The target was a response regulatory domain-containing protein from Thauera, and the binder was a nanobody. All structures and outcomes described here were computed, and none was measured.

Target sequence: MVEAGALSGWKTAGGHRRIWQDSVDALLARGRTHGGTLRVLIVEDDKLLQTLYRETFSTWPIPLELNIVNHGLDALVELGREQPDLLITDLRMPGVDGFEMIRRLHANPLSSRTSIVVVSALSAQEIAARGPLPKDVTVYRKPIPFHELHGYIQALSAQRRRTHDGA

Starting nanobody: QVQLVESGGGLVQAGGSLRLSCAASGIIFSDSILAWYRQDPGKQRALVARILTDSRAIYDDSVKGRFTISRDNAKNTVHLQMNSLKPEDTAVYYCNALSISEQKEYWGQGTQVTVSS

Predicted starting complex, target first:
Amino acid sequence: MVEAGALSGWKTAGGHRRIWQDSVDALLARGRTHGGTLRVLIVEDDKLLQTLYRETFSTWPIPLELNIVNHGLDALVELGREQPDLLITDLRMPGVDGFEMIRRLHANPLSSRTSIVVVSALSAQEIAARGPLPKDVTVYRKPIPFHELHGYIQALSAQRRRTHDGA
Amino acid sequence: QVQLVESGGGLVQAGGSLRLSCAASGIIFSDSILAWYRQDPGKQRALVARILTDSRAIYDDSVKGRFTISRDNAKNTVHLQMNSLKPEDTAVYYCNALSISEQKEYWGQGTQVTVSS
């Protein structure tokens, strides 16, 4: 099991040691060390919309660490390297089917901390034709609803602070 | 309809100054990100300076310390103060507005700036 591995109990052939507890502690510490700052990953290939995301989010009085990628493959690399608090993604993107990406993330227990928001030009009928998205995935239509995103991110930030403090 | 009208371009000697102005109509100006771009012959437009809705400014490295972008929301104008001009600053300068609510980009017709040696 890779969880215990990166995590527990065995070594790779190269003599590299995987220390399960250290890996789990590092993952948890990443979540805790960002308690006041939300890490947000955005998958958006449109340069205009990337500019809108970056500049609009920067005006909000919420400490955010924003990373924007324009390819689904880059998104998968970033998700495997660091678990963001929030993924904002389109369903249509170069390199990876967005439906497939969301299903893989939702099925992966290592990604359970990541909240997923979809912002897409696809209609509800078009999304339904590809099969339902998981119920805990919030779906917004383009044009990007910055007012609703602001409220969502404020609520997520407050929830992560209460959970961190109360634990 | 949205209109962006630039003014203030012209011919100036190296070391001199120009002030570009852009008057906007047909948009919610206070809800827009404003910018100045430049275009050299045969090239794509490049960002020079951008000013956010809260008046924070972002500059290309080549103009930092020489150019200042500012906005007047009461008059729906954005300005670019261009000091210590160099011949390489010669270009057509375009006003740009990025409407947050409409999620659309608007361009002016451009104004020529020529800096002679």
């Amino acid at each position: 099991m890779v969880e215990a591995g990166a995590l527990s109990g065995w070594k790779t052939a190269g003599g590299h040691r995987r220390i399960w507890q250290d890996s789990v502690d590092a993952l948890l510490a990443r979540g805790r060390t960002h308690g006041g700052t939300l890490r947000v990953l955005i998958v958006e290939d449109d340069k205009l919309l990337q500019t809108l995301y970056r500049e609009t989010f920067s005006t909000w009085p919420i400490p955010l660490e924003l990373n924007i990628v324009n390819h689904g493959l880059d998104a998968l690399v970033e998700l495997g390297r660091e678990q963001p608090d929030l993924l904002i993604t389109d369903l249509r993107m170069p390199g990876v089917d967005g439906f497939e990406m969301i299903r893989r993330l939702h099925a992966n227990p290592l990604s359970s901390r990541t909240s997923i928001v979809v912002v897409s030009a696809l209609s509800a009928q078009e999304i339904a034709a590809r099969g339902p998205l998981p119920k805990d995935v919030t779906v917004y239509r383009k044009p990007i609803p910055f007012h609703e995103l602001h409220g969502y991110i404020q609520a997520l930030s407050a929830q992560r602070r209460r959970t961190h403090d109360g634990a | 309809q949205v209109q962006l009208v630039e003014s203030g371009g012209g011919l100036v000697q190296a070391g001199g100054s120009l002030r570009l102005s852009c008057a906007a109509s047909g948009i919610i100006f206070s809800d827009s990100i404003l910018a100045w771009y430049r275009q050299d012959p045969g090239k794509q437009r490049a960002l020079v300076a951008r000013i956010l809705t809260d008046s924070r400014a972002i500059y290309d490295d080549s103009v930092k310390g020489r150019f200042t972008i500012s906005r007047d929301n009461a008059k729906n104008t954005v300005h670019l103060q261009m000091n210590s001009l160099k011949p390489e600053d010669t270009a057509v300068y375009y006003c740009n507005a990025l409407s947050i609510s409409e999620q659309k980009e608007y361009w002016g017709q451009g104004t020529q700036v020529t800096v002679s040696s």

Numbering runs sequentially along each chain, with no antibody scheme applied. The starting design lay against a helical stretch of the target, from Leu48 to Thr59. Ile33 in CDR1 and Arg50 and Leu52 in CDR2 gathered around target Glu55, with Arg50 forming a salt bridge. Also in CDR2, Asp54 rested on target Thr59 and Arg56 hydrogen-bonded to target Ser58.

In CDR3, Leu98 covered target Leu48, Thr51 and Leu52, Ile100 met target Phe146, and Glu105 leaned on target Leu48. Gln103 reached from target Leu52 to the target's loop residues Pro143 and Ile144, hydrogen-bonding to the Ile144 backbone. Both chains have a Leu52, and all substitutions below are in the nanobody.

## Mutant 1: positions 56 and 98

Arg56→Lys with Leu98→Pro was predicted to be deleterious relative to the starting design. The mutant had no reliable placement, so its contacts could not be read. Lysine has fewer hydrogen-bonding options for target Ser58, while proline constrains the backbone and offers less cover for target Leu48, Thr51 and Leu52. Either could have contributed.

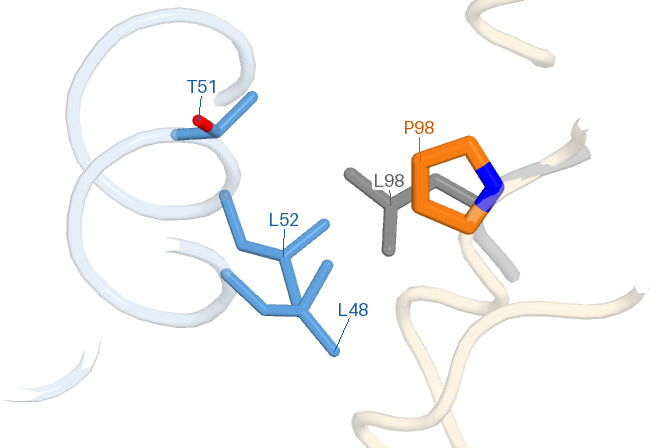
Leu98→Pro beside target Leu48, Thr51 and Leu52, with the old side chain in gray, the new one in orange and target residues in blue. Each close-up shows one of several predicted models, with close polar atoms joined by dashes; the text follows the consensus of the predictions, so the two can differ.

## Mutant 2: positions 33 and 56

With Ile33→Ala and Arg56→Leu, the modelled interface deteriorated sharply. No trustworthy pose emerged. Alanine removes most of the side chain that had touched target Glu55, and leucine's side chain cannot hydrogen-bond to target Ser58, but the two effects could not be separated.

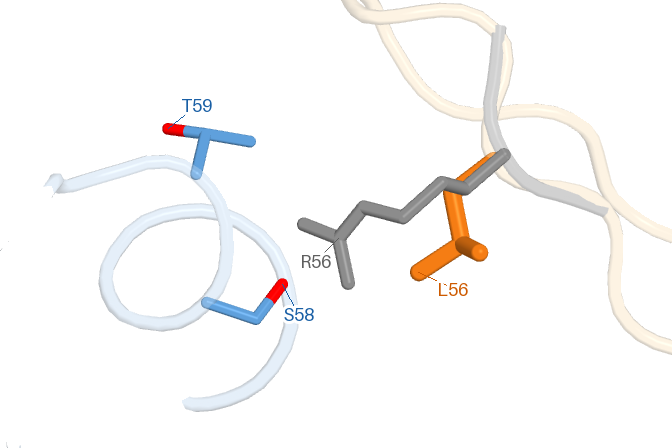
Arg56→Leu near target Ser58 and Thr59, with the mutant laid onto the earlier design's pose.

## Mutant 3: position 52

Leu52→Phe scored far below the starting design. The nanobody's leucine had rested against target Glu55, whereas the mutant could not be docked with confidence. A rigid aromatic ring may be too bulky for this spot beside the helix.

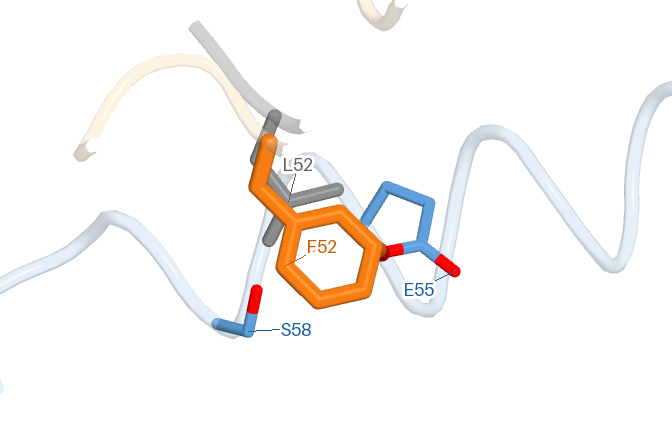
Nanobody Leu52→Phe with target Glu55 and Ser58.

## Mutant 4: position 105

Glu105→Tyr was predicted to diminish binding greatly. Glutamate had lain against target Leu48, and with tyrosine the binding arrangement became uncertain. A ring might seem a good partner for leucine, so the result suggests that the shape or charge of glutamate mattered more than added nonpolar surface.

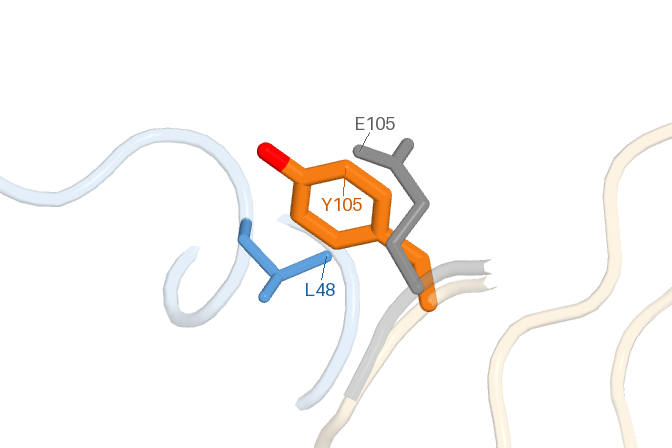
Glu105→Tyr beside target Leu48, with the mutant superimposed on the earlier design's pose.

## Mutant 5: positions 56 and 103

Arg56→Lys with Gln103→Ser was predicted to be neutral. Lys56 made no lasting contact with the target. Ser103 no longer reached target Leu52, but it still touched Pro143 and hydrogen-bonded to the Ile144 backbone, so a small polar residue apparently preserved the link to the target's loop. Nanobody Leu98 also lost target Thr51. Neither substitution was kept.

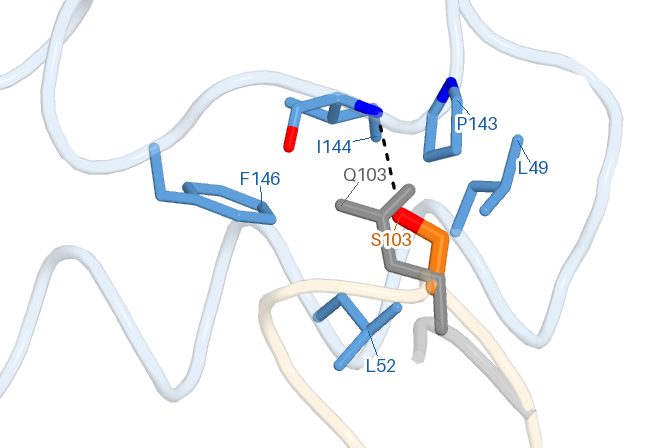
Gln103→Ser among target Leu49, Leu52, Pro143, Ile144 and Phe146.

## Mutant 6: positions 103 and 105

The predicted effect of Gln103→Ser with Glu105→Val was strongly negative. No dependable pose showed what became of the contacts with the target's loop and Leu48. Since Ser103 had been tolerated in the previous mutant, suspicion fell on Val105, although this pair did not isolate it.

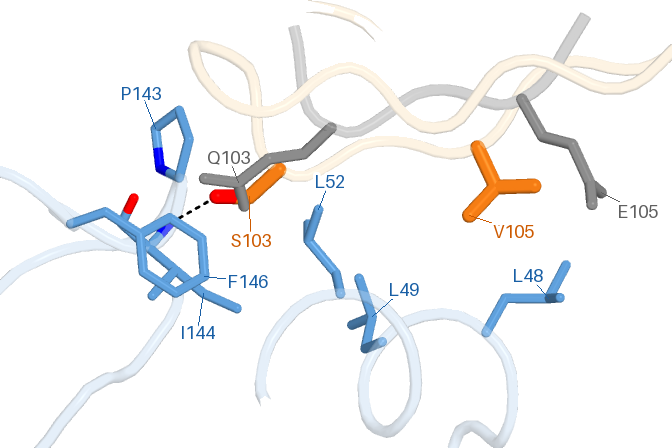
Gln103→Ser and Glu105→Val with target Leu48, Leu49, Leu52, Pro143, Ile144 and Phe146.

## Mutant 7: position 99

Ser99→Pro scored about level with the starting design. Serine had only grazed target Leu52, proline made no consistent contact, and neighbouring Leu98 lost its contact with target Thr51. This CDR3 position seemed to contribute little directly, and the substitution was not retained.

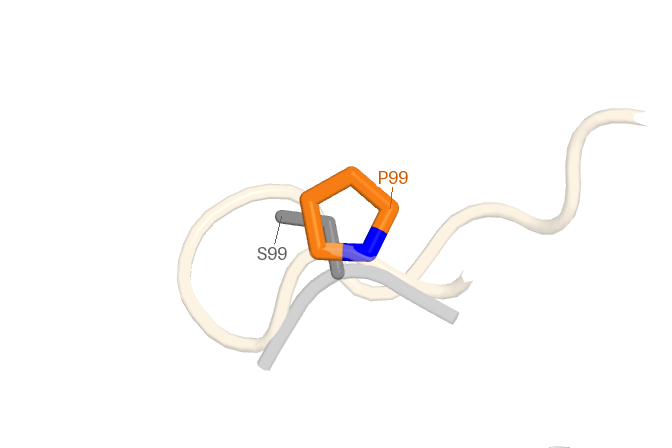
Ser99→Pro, with no target residue close enough to be drawn.

## Mutant 8: position 103

Gln103→Met was predicted to be highly deleterious. The mutant lacked a credible pose. Methionine is similar in size to glutamine but has no amide, and both glutamine and serine had hydrogen-bonded to the backbone of target Ile144. Losing that polar link is a plausible cause, despite the nonpolar surroundings.

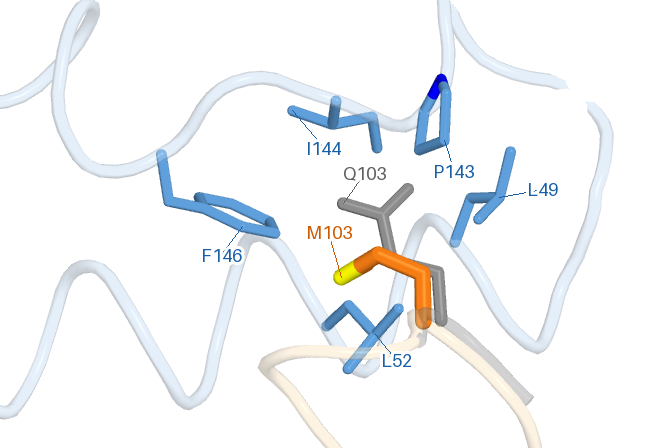
Gln103→Met near target Leu49, Leu52, Pro143, Ile144 and Phe146, with the mutant laid onto the earlier design's pose.

## Mutant 9: position 56

Arg56→Ser was predicted to boost binding, and the mutant became the best design so far. Arginine had hydrogen-bonded to the side chain and backbone of target Ser58, while serine had no stable target contact. The contacts therefore did not explain the gain, though they showed that those bonds were dispensable in the model.

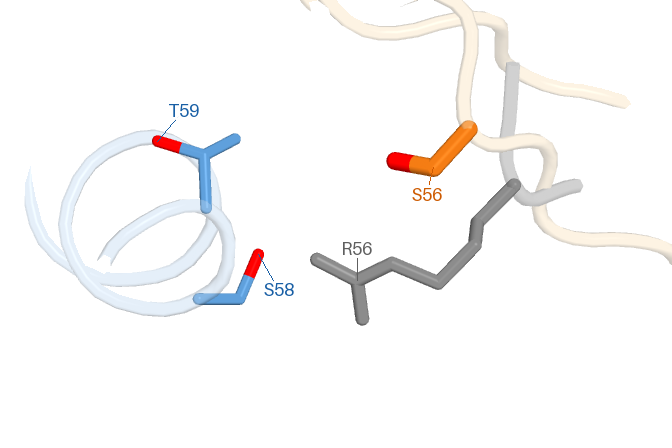
Arg56→Ser near target Ser58 and Thr59.

## Mutant 10: position 33

With Ile33→Phe added to the Ser56 design, the modelled interface improved greatly. In that background, isoleucine only brushed target Leu52, Glu55 and Thr56, whereas phenylalanine sat firmly against them. The broad ring probably filled space over the helix that isoleucine had left open. Phe33 was carried forward with Ser56.

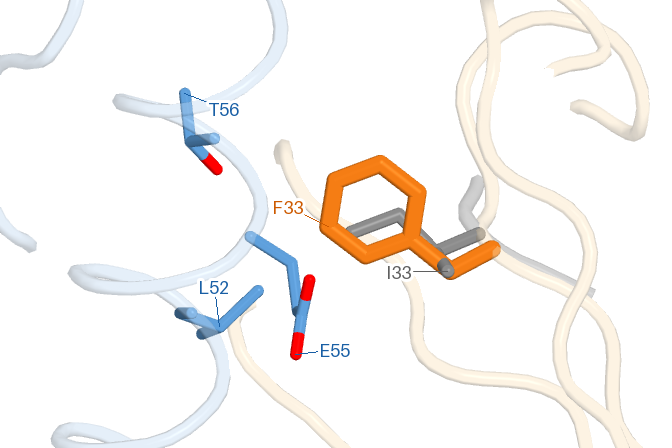
Ile33→Phe against target Leu52, Glu55 and Thr56.

## Mutant 11: positions 33 and 98

Phe33→Tyr with Leu98→Phe scored below the best design so far. The pose shifted. Tyr33 gained target Thr51 and a hydrogen bond to Glu55 but lost Thr56, while Phe98 kept target Leu48 and exchanged Thr51 and Leu52 for Leu49.

Elsewhere, nanobody Leu52 moved from target Thr59 to Thr51, and Ile100 lost target Phe146. Nanobody Asp54 left Thr59 and came close to the like-charged target Glu55. These changes probably outweighed the new hydrogen bond, but neither substitution could be blamed alone.

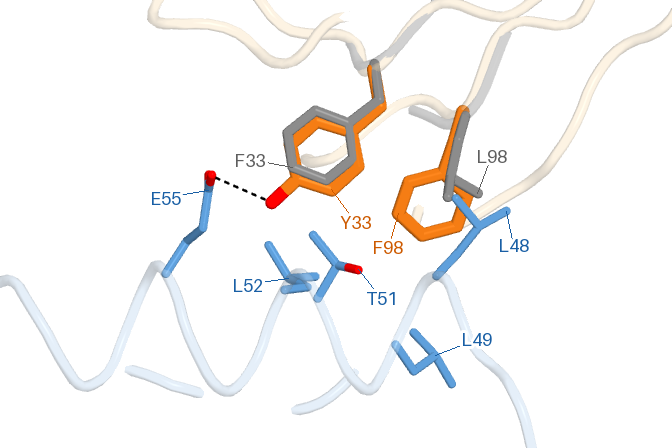
Phe33→Tyr and Leu98→Phe with target Leu48, Leu49, Thr51, Leu52 and Glu55, showing the old binder laid onto the new pose.

## Mutant 12: position 52

Leu52→Glu had a large negative predicted effect. In the best design so far, this nanobody leucine lay against target Glu55 and Thr59, and the mutant had no well-defined placement. Glutamate would replace a nonpolar contact with a negative charge beside Glu55, making repulsion a likely explanation.

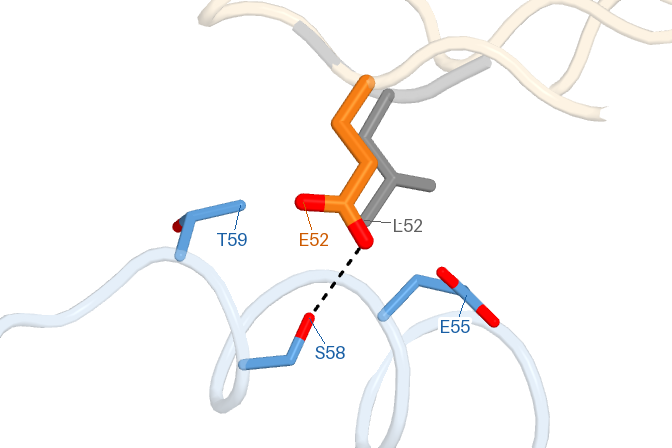
Nanobody Leu52→Glu with target Glu55, Ser58 and Thr59.

## Mutant 13: positions 98 and 100

Leu98→Ile with Ile100→Val was predicted to be beneficial, and both were carried forward. Ile98 held on to target Leu48 and Leu52 but gave up Thr51. Val100 stayed on target Leu52 and lost Phe146. Compact, β-branched side chains may have let CDR3 settle more comfortably on the leucines, but the reduced contacts did not account for the gain, and neither substitution was tested alone.

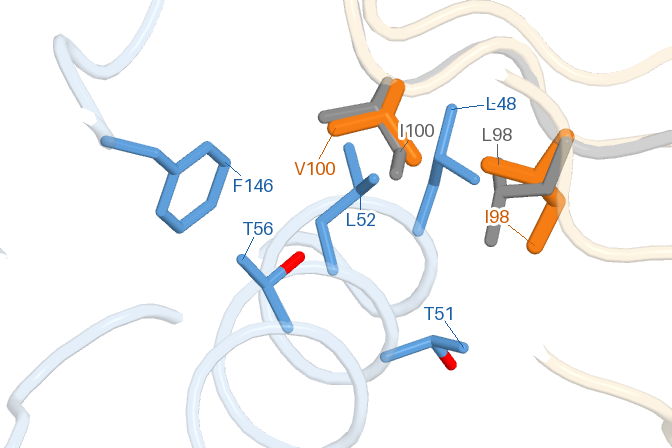
Leu98→Ile and Ile100→Val with target Leu48, Thr51, Leu52, Thr56 and Phe146.

## Mutant 14: position 103

Gln103→Arg scored far below the best design so far. Glutamine had linked target Leu52 to Pro143 and the Ile144 backbone, while the arginine mutant gave no convincing complex. Arginine can donate hydrogen bonds, but its length and charge may suit this largely nonpolar site poorly, especially with target Lys142 nearby.

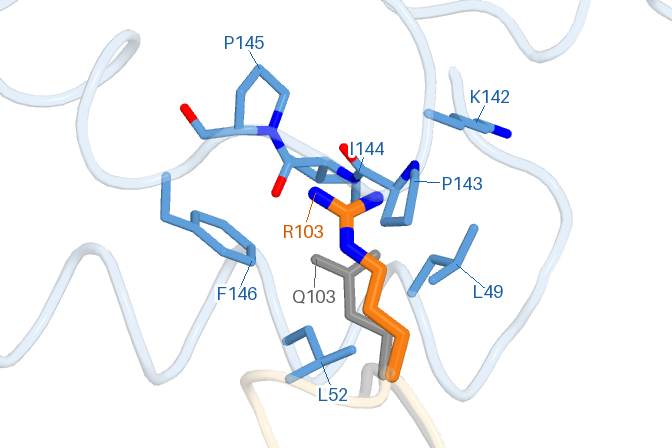
Gln103→Arg near target Leu49, Leu52 and Lys142 through Phe146, with the mutant placed on the earlier design's pose.

## Mutant 15: position 105

Glu105→Val was predicted to diminish binding severely. Valine only skimmed target Leu48, where glutamate had made full contact, and nanobody Phe33 lost target Leu52. Together with the tyrosine result, this suggested a need for glutamate's flexible reach or its charge, although no salt bridge was seen.

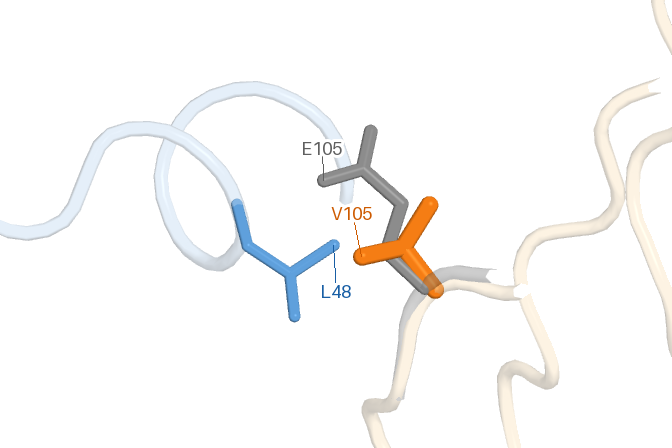
Glu105→Val beside target Leu48.

## The final design and what the target wants

Mutant 13 was the best overall, combining Ile33→Phe, Arg56→Ser, Leu98→Ile and Ile100→Val. It scored far above the starting design, and its interface was predicted with confidence.

Final nanobody: QVQLVESGGGLVQAGGSLRLSCAASGIIFSDSFLAWYRQDPGKQRALVARILTDSSAIYDDSVKGRFTISRDNAKNTVHLQMNSLKPEDTAVYYCNAISVSEQKEYWGQGTQVTVSS

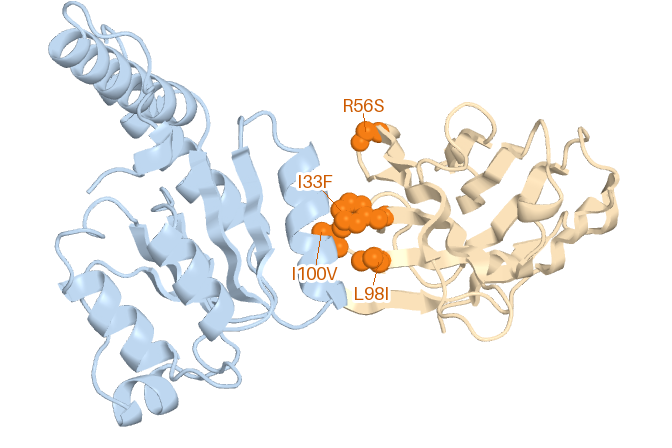
The final complex, with the target in pale blue, the nanobody in pale orange and the side chains that differ from the start as orange spheres.

The predictions favor close nonpolar cover of the target's helix. At nanobody position 33, they favor phenylalanine across target Leu52, Glu55 and Thr56, the source of the largest gain. Over target Leu48 and Leu52, they favor the compact pair Ile98 and Val100. Nanobody Leu52 and Asp54 complete the cover toward target Thr59, and position 52 fared much better with leucine than with an aromatic or acidic residue.

The predictions also favor keeping Gln103 and Glu105. Position 103 appears to need an uncharged polar side chain that can bond to the target's Ile144 backbone: serine was tolerated in one pairing, while methionine and arginine were costly. At position 105, glutamate against target Leu48 was strongly preferred to tyrosine or valine.

Contacts with target Ser58, Thr51 and Phe146 could be given up, and serine was preferred to arginine at nanobody position 56. The predictions argue against bringing negative charge close to target Glu55, against the Tyr33 and Phe98 pairing that shifted the pose, and against trading away the polar side chains at positions 103 and 105 for nonpolar ones.